# Mutating an antibody Fv against a PTS EIIB type-2 domain

The antibody covers a surface made of a glycine-rich loop with a methionine in it, the largely hydrophobic face of the helix that follows, and neighbouring loops that mix polar and nonpolar groups. The target is a PTS EIIB type-2 domain-containing protein from Bacilli.

Target sequence: MNILTVCGMGSGSSLILKMNVDEILEAEGRDAEVEACDIGSVGAHSADLILATRDFKDPLEEYSVDKIFLGNVVDKVAIKKELDKYFEGKGN

Starting Fv: VH: EVQLVESGAEVKKPGSSVKVSCKASGYTFLNGNIHWVRQAPGQGLEWMGGILPYLDKAYYAQKFQGRVTITADESTSTAYMELSSLRSEDTAVYYCARIDVNSREPFDVWGQGTTVTVSS VL: QSALTQPASVSGSLGQSVTISCTGTSSDVSNLNYVSWYQQHPGKAPNLMIYETFRASGVSNRFSGSKSGNTASLTISGLQAEDEADYYCSSLLGMMGWVFGGGTKLTVL

Structure prediction before any mutation:
Amino acid sequence: MNILTVCGMGSGSSLILKMNVDEILEAEGRDAEVEACDIGSVGAHSADLILATRDFKDPLEEYSVDKIFLGNVVDKVAIKKELDKYFEGKGN
Amino acid sequence: EVQLVESGAEVKKPGSSVKVSCKASGYTFLNGNIHWVRQAPGQGLEWMGGILPYLDKAYYAQKFQGRVTITADESTSTAYMELSSLRSEDTAVYYCARIDVNSREPFDVWGQGTTVTVSS
Amino acid sequence: QSALTQPASVSGSLGQSVTISCTGTSSDVSNLNYVSWYQQHPGKAPNLMIYETFRASGVSNRFSGSKSGNTASLTISGLQAEDEADYYCSSLLGMMGWVFGGGTKLTVL
């Protein structure tokens, strides 16, 4: 499974998301590849799931890939909650 | 209210070092990156580097690589910039500025500036 | 070296409009990315005015930004005396590298 964390504006938010998602997936024993990129590079990647902040909802609308939008990239509890919901729903 | 408050003015001799502090308040410190931008008298703005406190990772402009060290202390919500081997050309106002990791607005809050004068 | 070129100065009369350009000049910059504009009054810190084509929080609608290819522009309409200041563009080059233009002094006649 390929996960793409997406940011822009030089904030480093995709790198922060990658680190947090890697930690969560490792703790849950899940096997997935996580890669960070800028919004301009999304089309060059193959992904099953995209994580980004909410201000990227419109720019990412053209991609049919599953998406999770987050309010705070440093909030590991909130990120874990959204990831757990996604994986449980996928098992449905 | 989001604020960045810098340490006071400094007068330094060539060859010495200076360490400027930038204390943040009004937001969660780990949500903000702190960057340093200087301005020599009558000159433009020059980016020196920045730190992502959440990752504990600093980035430097090539011009300053090896002379500048940028650090952060979460417990005091304070970032630091240390410039070594000072020369008269390093005489400038040194600003800290924030980039919120969840925002699209770069450098949305600035410190008041710290004047560093390098003279014999 | 700055990868961004701005005119050294521009001027306009009260109530008129002026446009300040910012153009990438380095071989490392084919298009401007994440362009932002800052206003600086004498003795003060810079203040964010525009990011990309959007106004920053609390900024008057007299300020607008545009971008086409390797050039960004700041337009100030309805010039007022307090608009007299230095203006800087900035762009993101590489992963976390920032660059500022050389600055433009705006004089209000």

All structures and binding changes here are computed predictions, not measurements. HC and LC mark the antibody's heavy and light chains, and residues without either label belong to the target. Numbering is sequential along each chain.

At the start, the LC gathers around Met9 and Gly10, HC CDR2 lies against Leu15, Ile16 and Met19 on the helix, and HC CDR3 reaches Asp55, Asn72 and Val73.

## Design 1: HC L52I

Relative to the starting Fv, HC L52I is predicted to bind better. In CDR2, HC Leu52 only grazes Ser11 and Gly12, whereas isoleucine packs against Ile16. Branching closer to the backbone may suit this hydrophobic spot on the helix. The mutation is carried forward.

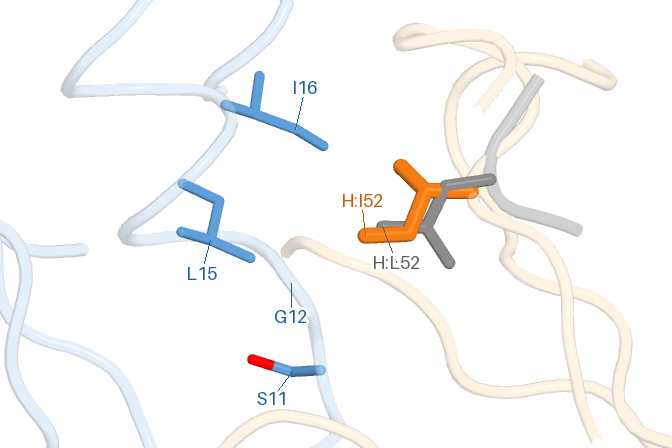
HC L52I, with the old side chain in gray, the new one in orange, and target Ser11, Gly12, Leu15 and Ile16 in blue. Only one of the repeated predictions is pictured each time, with dashes for its possible hydrogen bonds; the description keeps to bonds found in a majority of the models.

## Design 2: HC Y59R

HC Y59R makes the Fv a poorer predicted binder than the best design so far. HC Tyr59 in CDR2 brushes Leu15, while arginine finds no lasting partner. Elsewhere, HC Ile99 loses Gly10 and Ser11, and HC Asn102 loses its hydrogen bond to Asn72, so the tyrosine may support the interface indirectly.

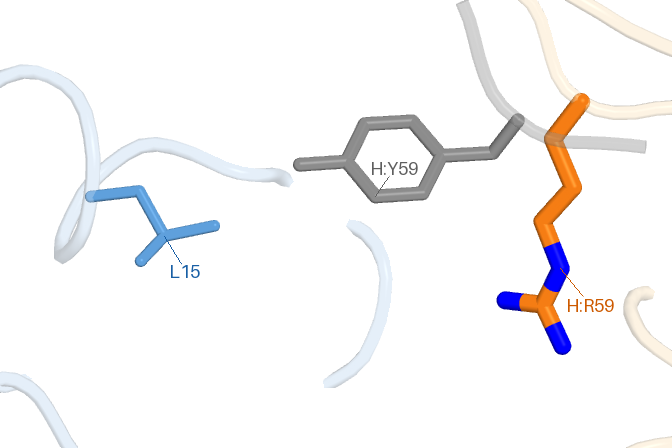
HC Y59R beside target Leu15.

## Design 3: HC R104P

Under HC R104P, predicted affinity goes down. HC Arg104 in CDR3 hydrogen-bonds to the Asp55 backbone and rests against Asp55 and Phe56. Proline, which cannot donate a hydrogen bond, keeps only the Asp55 packing. A new bond from the HC Val101 backbone to Ser13 apparently does not compensate.

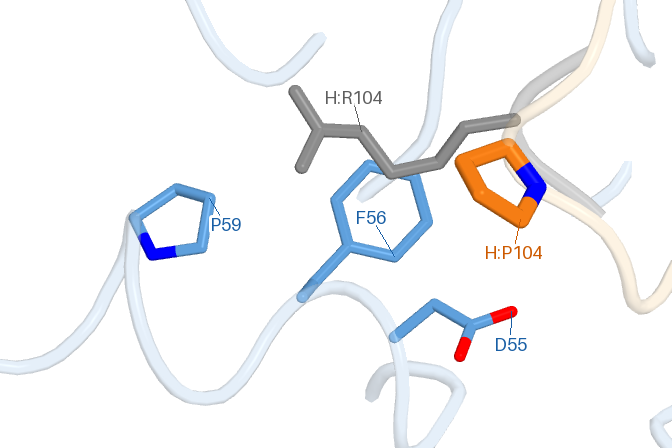
HC R104P with target Asp55, Phe56 and Pro59.

## Design 4: HC D100G/LC M96F

The HC D100G/LC M96F variant is expected to bind worse than the best design so far. Both positions lie in CDR3 loops. HC residue 100 hardly meets Ser11 in either form. LC Met96 packs against Gly10, but phenylalanine only skims Gly10 and Gly12, and HC Arg104 loses Phe56. Poorer packing or a more flexible HC loop could be responsible.

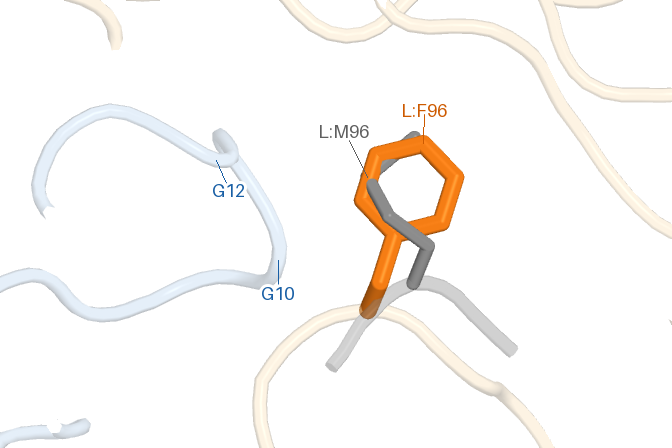
LC M96F near target Gly10 and Gly12.

## Design 5: HC L55Q/LC L92W

HC L55Q/LC L92W yields a poorer predicted binder. HC Leu55 in CDR2 covers Leu15, Ile16 and Met19, and the polar glutamine gives up Leu15. Tryptophan in LC CDR3 retains the leucine's contacts with Met9 and Gly10. LC Met95 also loses Leu15, so uncovering that residue may be costly, though neither mutation can be blamed alone.

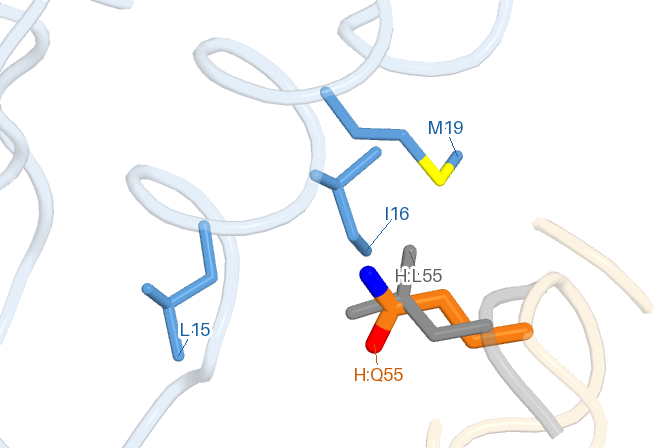
HC L55Q against target Leu15, Ile16 and Met19.

## Design 6: HC N31S/I52T

With HC N31S/I52T, computed affinity falls. HC Asn31 in CDR1 lightly touches Asn72 and Val74, and serine grazes only Val74. HC Thr52 still meets Ile16, but HC Ile99 loses Gly10 and LC Met95 loses Leu15. Threonine's smaller nonpolar surface is one possible cause, although the serine may contribute.

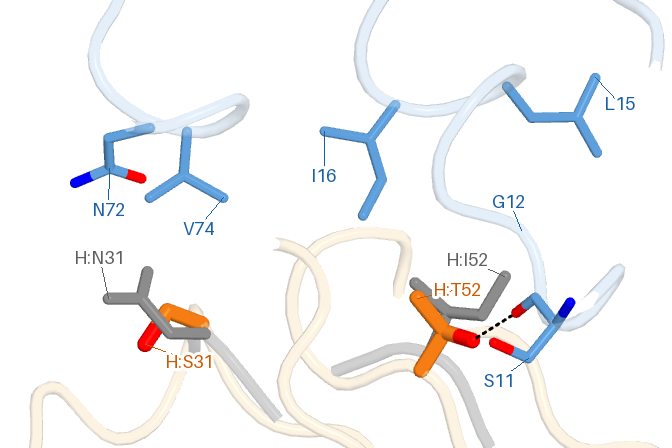
HC I52T and N31S with target Ser11, Gly12, Leu15, Ile16, Asn72 and Val74.

## Design 7: LC L92F

LC L92F is predicted to bind about as well as the best design so far. Phenylalanine lies against Met9 and Gly10 just as leucine does, while HC Ile99 loses Gly10. The extra bulk seems to add nothing, and leucine stays.

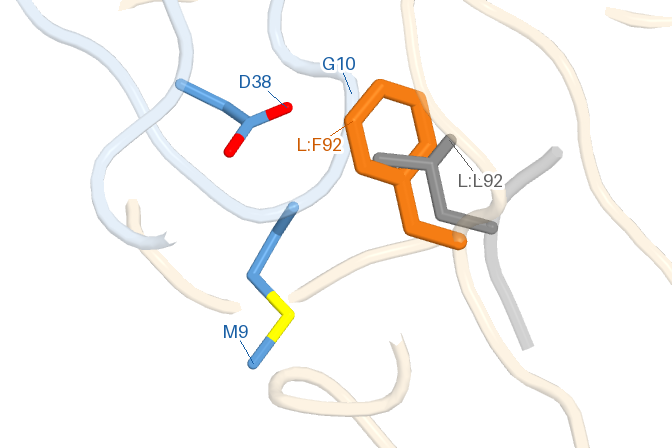
LC L92F with target Met9, Gly10 and Asp38.

## Design 8: HC N102G

HC N102G makes the Fv a poorer binder in the prediction. HC Asn102 in CDR3 packs against Asn72 and hydrogen-bonds to both that residue and the Val73 backbone. Glycine has no side chain to do this, a plausible cause, but the variant's pose is too uncertain to describe.

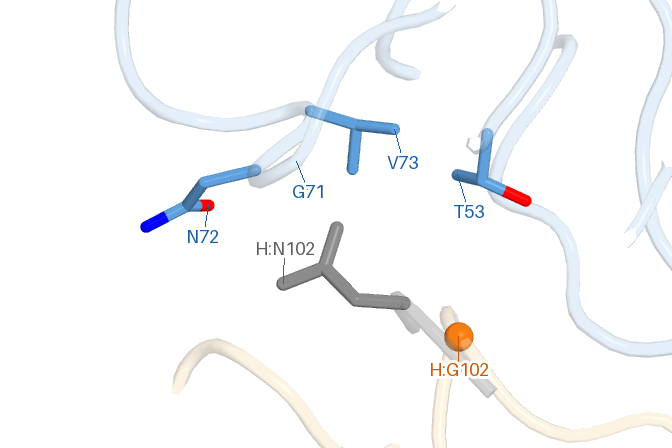
HC N102G with target Thr53, Gly71, Asn72 and Val73.

## Design 9: HC N102F

Under HC N102F, predicted affinity drops sharply. A phenyl ring cannot reproduce the amide's hydrogen bonds to Asn72 and Val73. Since the loss exceeds that with glycine, bulk may add a penalty, although there is no reliable pose to confirm it.

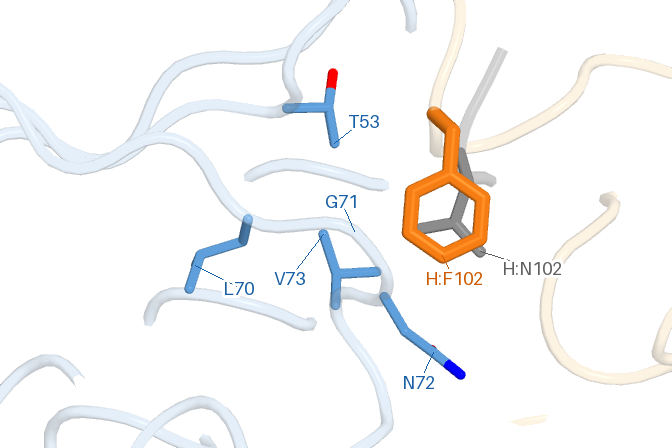
HC N102F with target Thr53, Leu70, Gly71, Asn72 and Val73.

## Design 10: HC Y54F/R104F

HC Y54F/R104F is expected to bind far worse than the best design so far. HC Tyr54 in CDR2 lies across Ile16, Met19, Asn20 and Val74 and hydrogen-bonds to Asn20. The mutations remove both its hydroxyl and the arginine that bonds to the Asp55 backbone. Either loss could matter, and the new contacts cannot be placed with confidence.

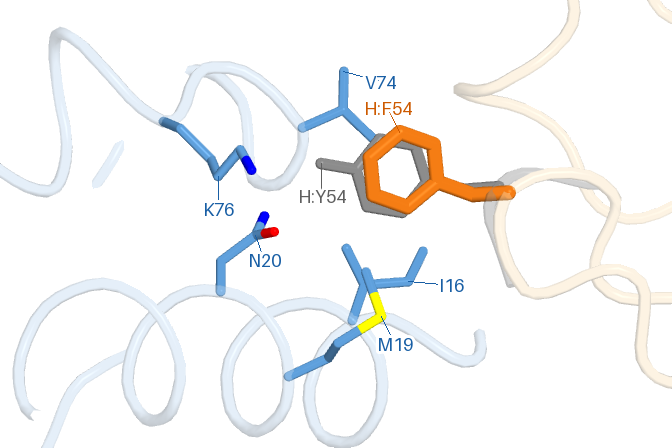
HC Y54F, with the variant laid onto the earlier design's pose, among target Ile16, Met19, Asn20, Val74 and Lys76.

## Design 11: LC L92A

LC L92A makes the Fv a far better predicted binder. Alanine keeps the Met9 contact and releases Gly10, which now forms a backbone-to-backbone hydrogen bond with LC Gly94. LC Asn33 gains Met9 and the HC Val101 backbone bonds to Ser13, while LC Tyr34 loses Gly8 and HC Ile99 loses Gly10.

A small side chain may let LC CDR3 settle against the target loop in a way that leucine, phenylalanine and tryptophan do not. The mutation is carried forward.

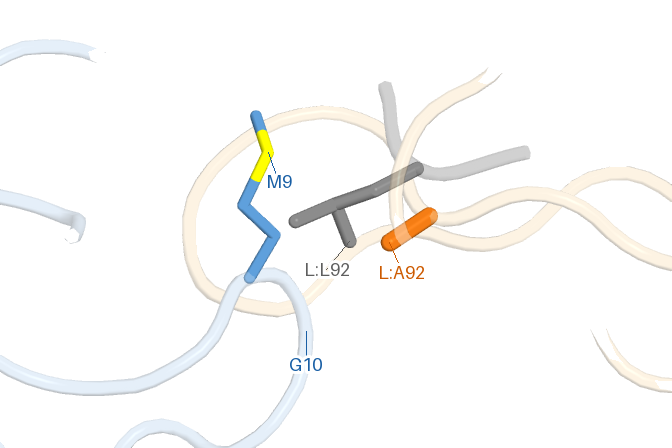
LC L92A beside target Met9 and Gly10.

## Design 12: HC N31D/LC M95F

Under HC N31D/LC M95F, predicted affinity holds roughly steady. HC residue 31 remains peripheral, just brushing Val74. In LC CDR3, phenylalanine covers Leu15, Ala36 and Cys37 as methionine does, keeps the backbone hydrogen bonds with Ser11 and Gly12, and adds one with Gly10. Either hydrophobic side chain appears to serve, and neither mutation is kept.

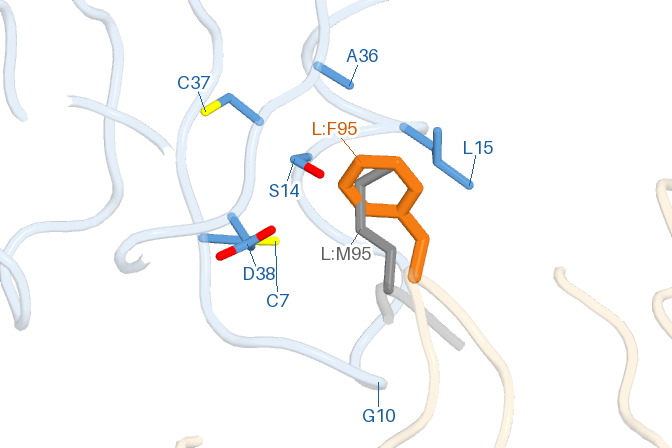
LC M95F with target residues including Gly10, Leu15, Ala36 and Cys37.

## Design 13: LC G97Q/W98Y

LC G97Q/W98Y is predicted to bind better than the best design so far. LC Trp98 in CDR3 packs against Gly10 and bonds to its backbone. Tyrosine contacts both Met9 and Gly10 and hydrogen-bonds to the backbones of Met9, Gly10 and Ser11. LC Gly97 grazes Gly10, whereas glutamine has no stable contact.

Nearby, HC Ile52 gains Gly12 and LC Tyr34 gains Gly8 and Ile39, though LC Gly94 and LC Met95 each lose a backbone bond. The tyrosine hydroxyl plausibly suits the exposed peptide groups of a glycine-rich loop, but glutamine could also help by reshaping CDR3. Both are carried forward.

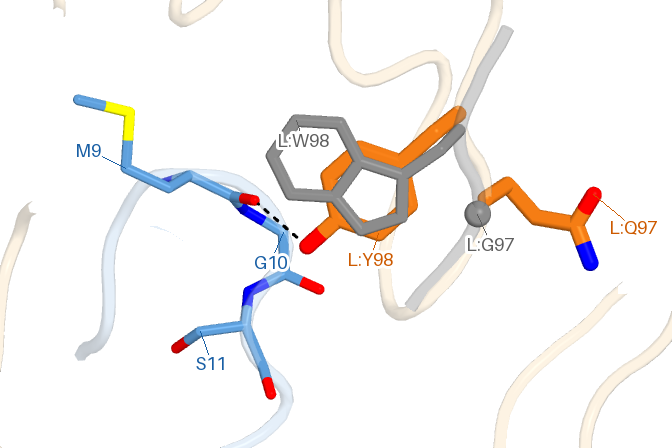
LC W98Y and G97Q with target Met9, Gly10 and Ser11.

## Design 14: HC P106F/LC M96N

HC P106F/LC M96N produces a far poorer predicted binder. HC Pro106 in CDR3 rests on Met9, and phenylalanine loses that contact. LC Met96 has a backbone bond with Gly10 and packs against Gly12, while asparagine packs against Gly10 and bonds to the Gly12 backbone. HC Ile52 and LC Met95 both lose Gly12, suggesting a wider disturbance that either mutation could cause.

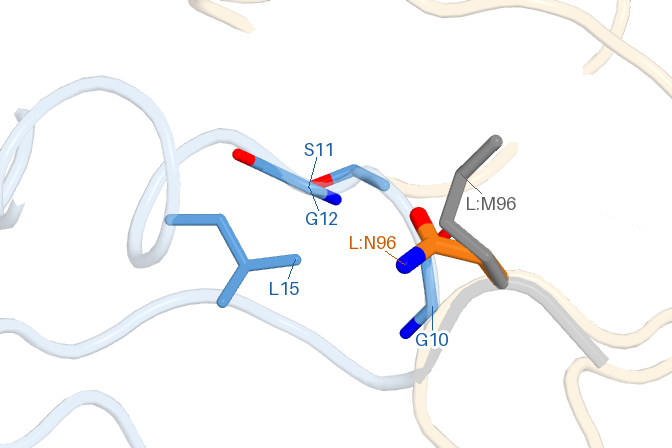
LC M96N with target Gly10, Ser11, Gly12 and Leu15.

## Design 15: HC N31T/N102I

With HC N31T/N102I, computed affinity falls steeply. HC Thr31 only skims Val74. HC Ile102 still touches Asn72 but makes neither of the asparagine's hydrogen bonds, and HC Arg104 loses its Asp55 bond and its Phe56 contact. The earlier single mutations point to HC position 102 as the likelier cause, without excluding the threonine.

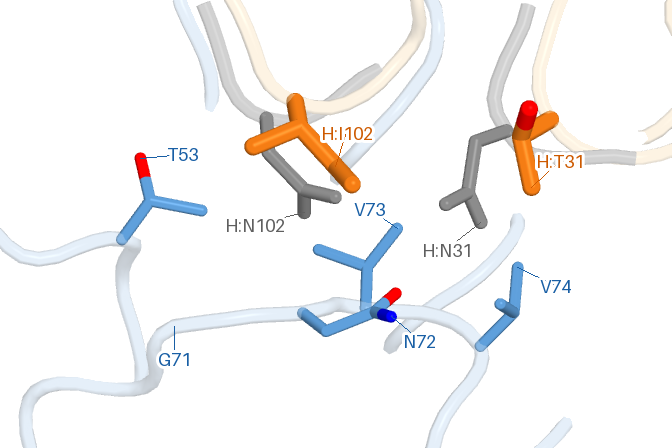
HC N102I and N31T with target Thr53, Gly71, Asn72, Val73 and Val74.

## Design 16: HC N102Y

HC N102Y is expected to bind far worse than the best design so far. Tyrosine preserves packing and a hydrogen bond with Asn72 but loses the bond to the Val73 backbone. The bonds from HC Val101 to Ser13 and from HC Arg104 to Asp55 also disappear, which suggests that the large ring displaces the loop.

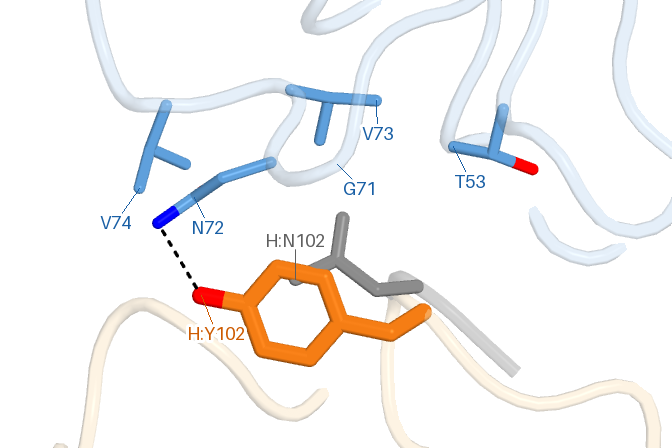
HC N102Y with target Thr53, Gly71, Asn72, Val73 and Val74.

## Design 17: LC M96H

LC M96H makes the Fv a much poorer predicted binder. Histidine merely brushes Gly10, losing methionine's backbone bond there and its Gly12 packing. HC Ile52 also loses Gly12, and LC Met95 loses Cys7 and Gly12. A flexible, nonpolar chain seems to fit this spot better than a rigid ring.

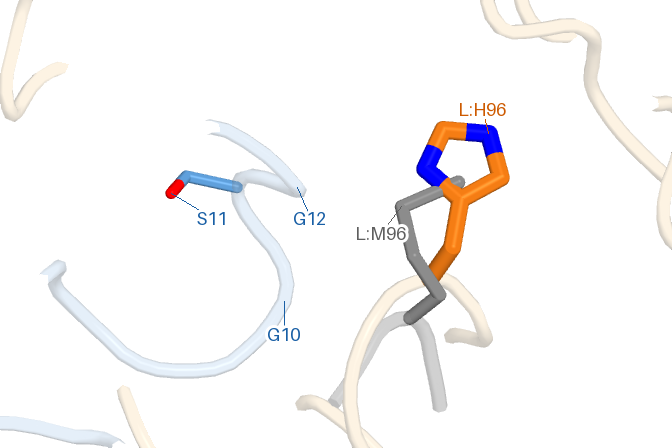
LC M96H beside target Gly10, Ser11 and Gly12.

## Design 18: HC N102S

Under HC N102S, predicted affinity goes down. Serine keeps the hydrogen bond to the Val73 backbone but loses both the bond and the packing with Asn72. It is probably too short to bridge the two residues, yet, like glycine, it costs less than the bulky replacements.

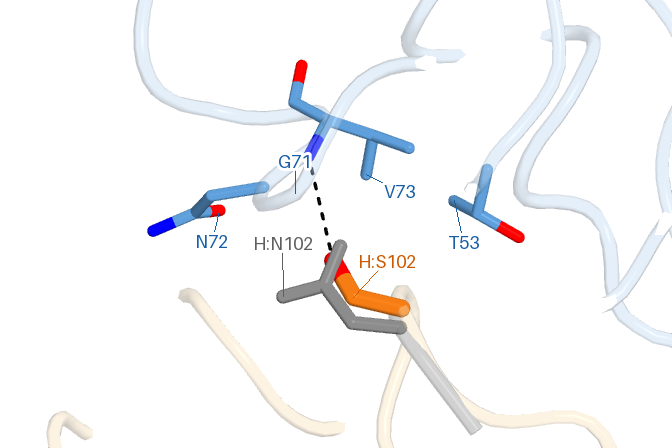
HC N102S with target Thr53, Gly71, Asn72 and Val73.

## HC L52I with LC L92A/G97Q/W98Y

The best design overall is design 13, which carries these four mutations. It is predicted to bind far better than the start, and its interface is modelled with confidence.

Final Fv: VH: EVQLVESGAEVKKPGSSVKVSCKASGYTFLNGNIHWVRQAPGQGLEWMGGIIPYLDKAYYAQKFQGRVTITADESTSTAYMELSSLRSEDTAVYYCARIDVNSREPFDVWGQGTTVTVSS VL: QSALTQPASVSGSLGQSVTISCTGTSSDVSNLNYVSWYQQHPGKAPNLMIYETFRASGVSNRFSGSKSGNTASLTISGLQAEDEADYYCSSALGMMQYVFGGGTKLTVL

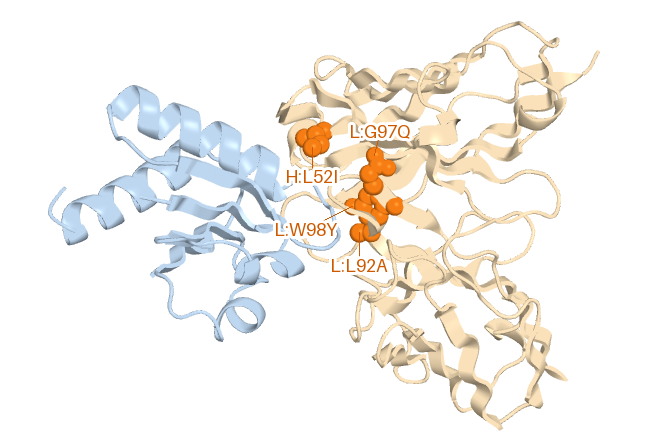
The whole final complex, with the target in pale blue, the binder in pale orange and the side chains that differ from the start as orange spheres.

## What this target wants from a binder

At the loop from Gly8 to Gly12, the predictions favor a close fit with hydrogen bonds to the target backbone. That means a small alanine at LC 92, methionine at LC 96, and tyrosine at LC 98, tested only together with LC Gln97. HC Pro106 and LC Tyr34 help surround Met9, while LC 95 appears to accept methionine or phenylalanine.

On the helix, they favor hydrophobic cover for Leu15, Ile16 and Met19 from HC Ile52, Tyr54 and Leu55, with the tyrosine also bonding to the target's Asn20. At the neighbouring loops, they favor polar side chains of suitable reach: HC Asn102 to bridge Asn72 and Val73, and HC Arg104 to engage Asp55 and Phe56.

The predictions argue against replacing HC Asn102, especially with anything bulky, and against histidine at LC 96, proline at HC 104 and arginine at HC 59. Large side chains at LC 92 forgo the gain predicted for alanine.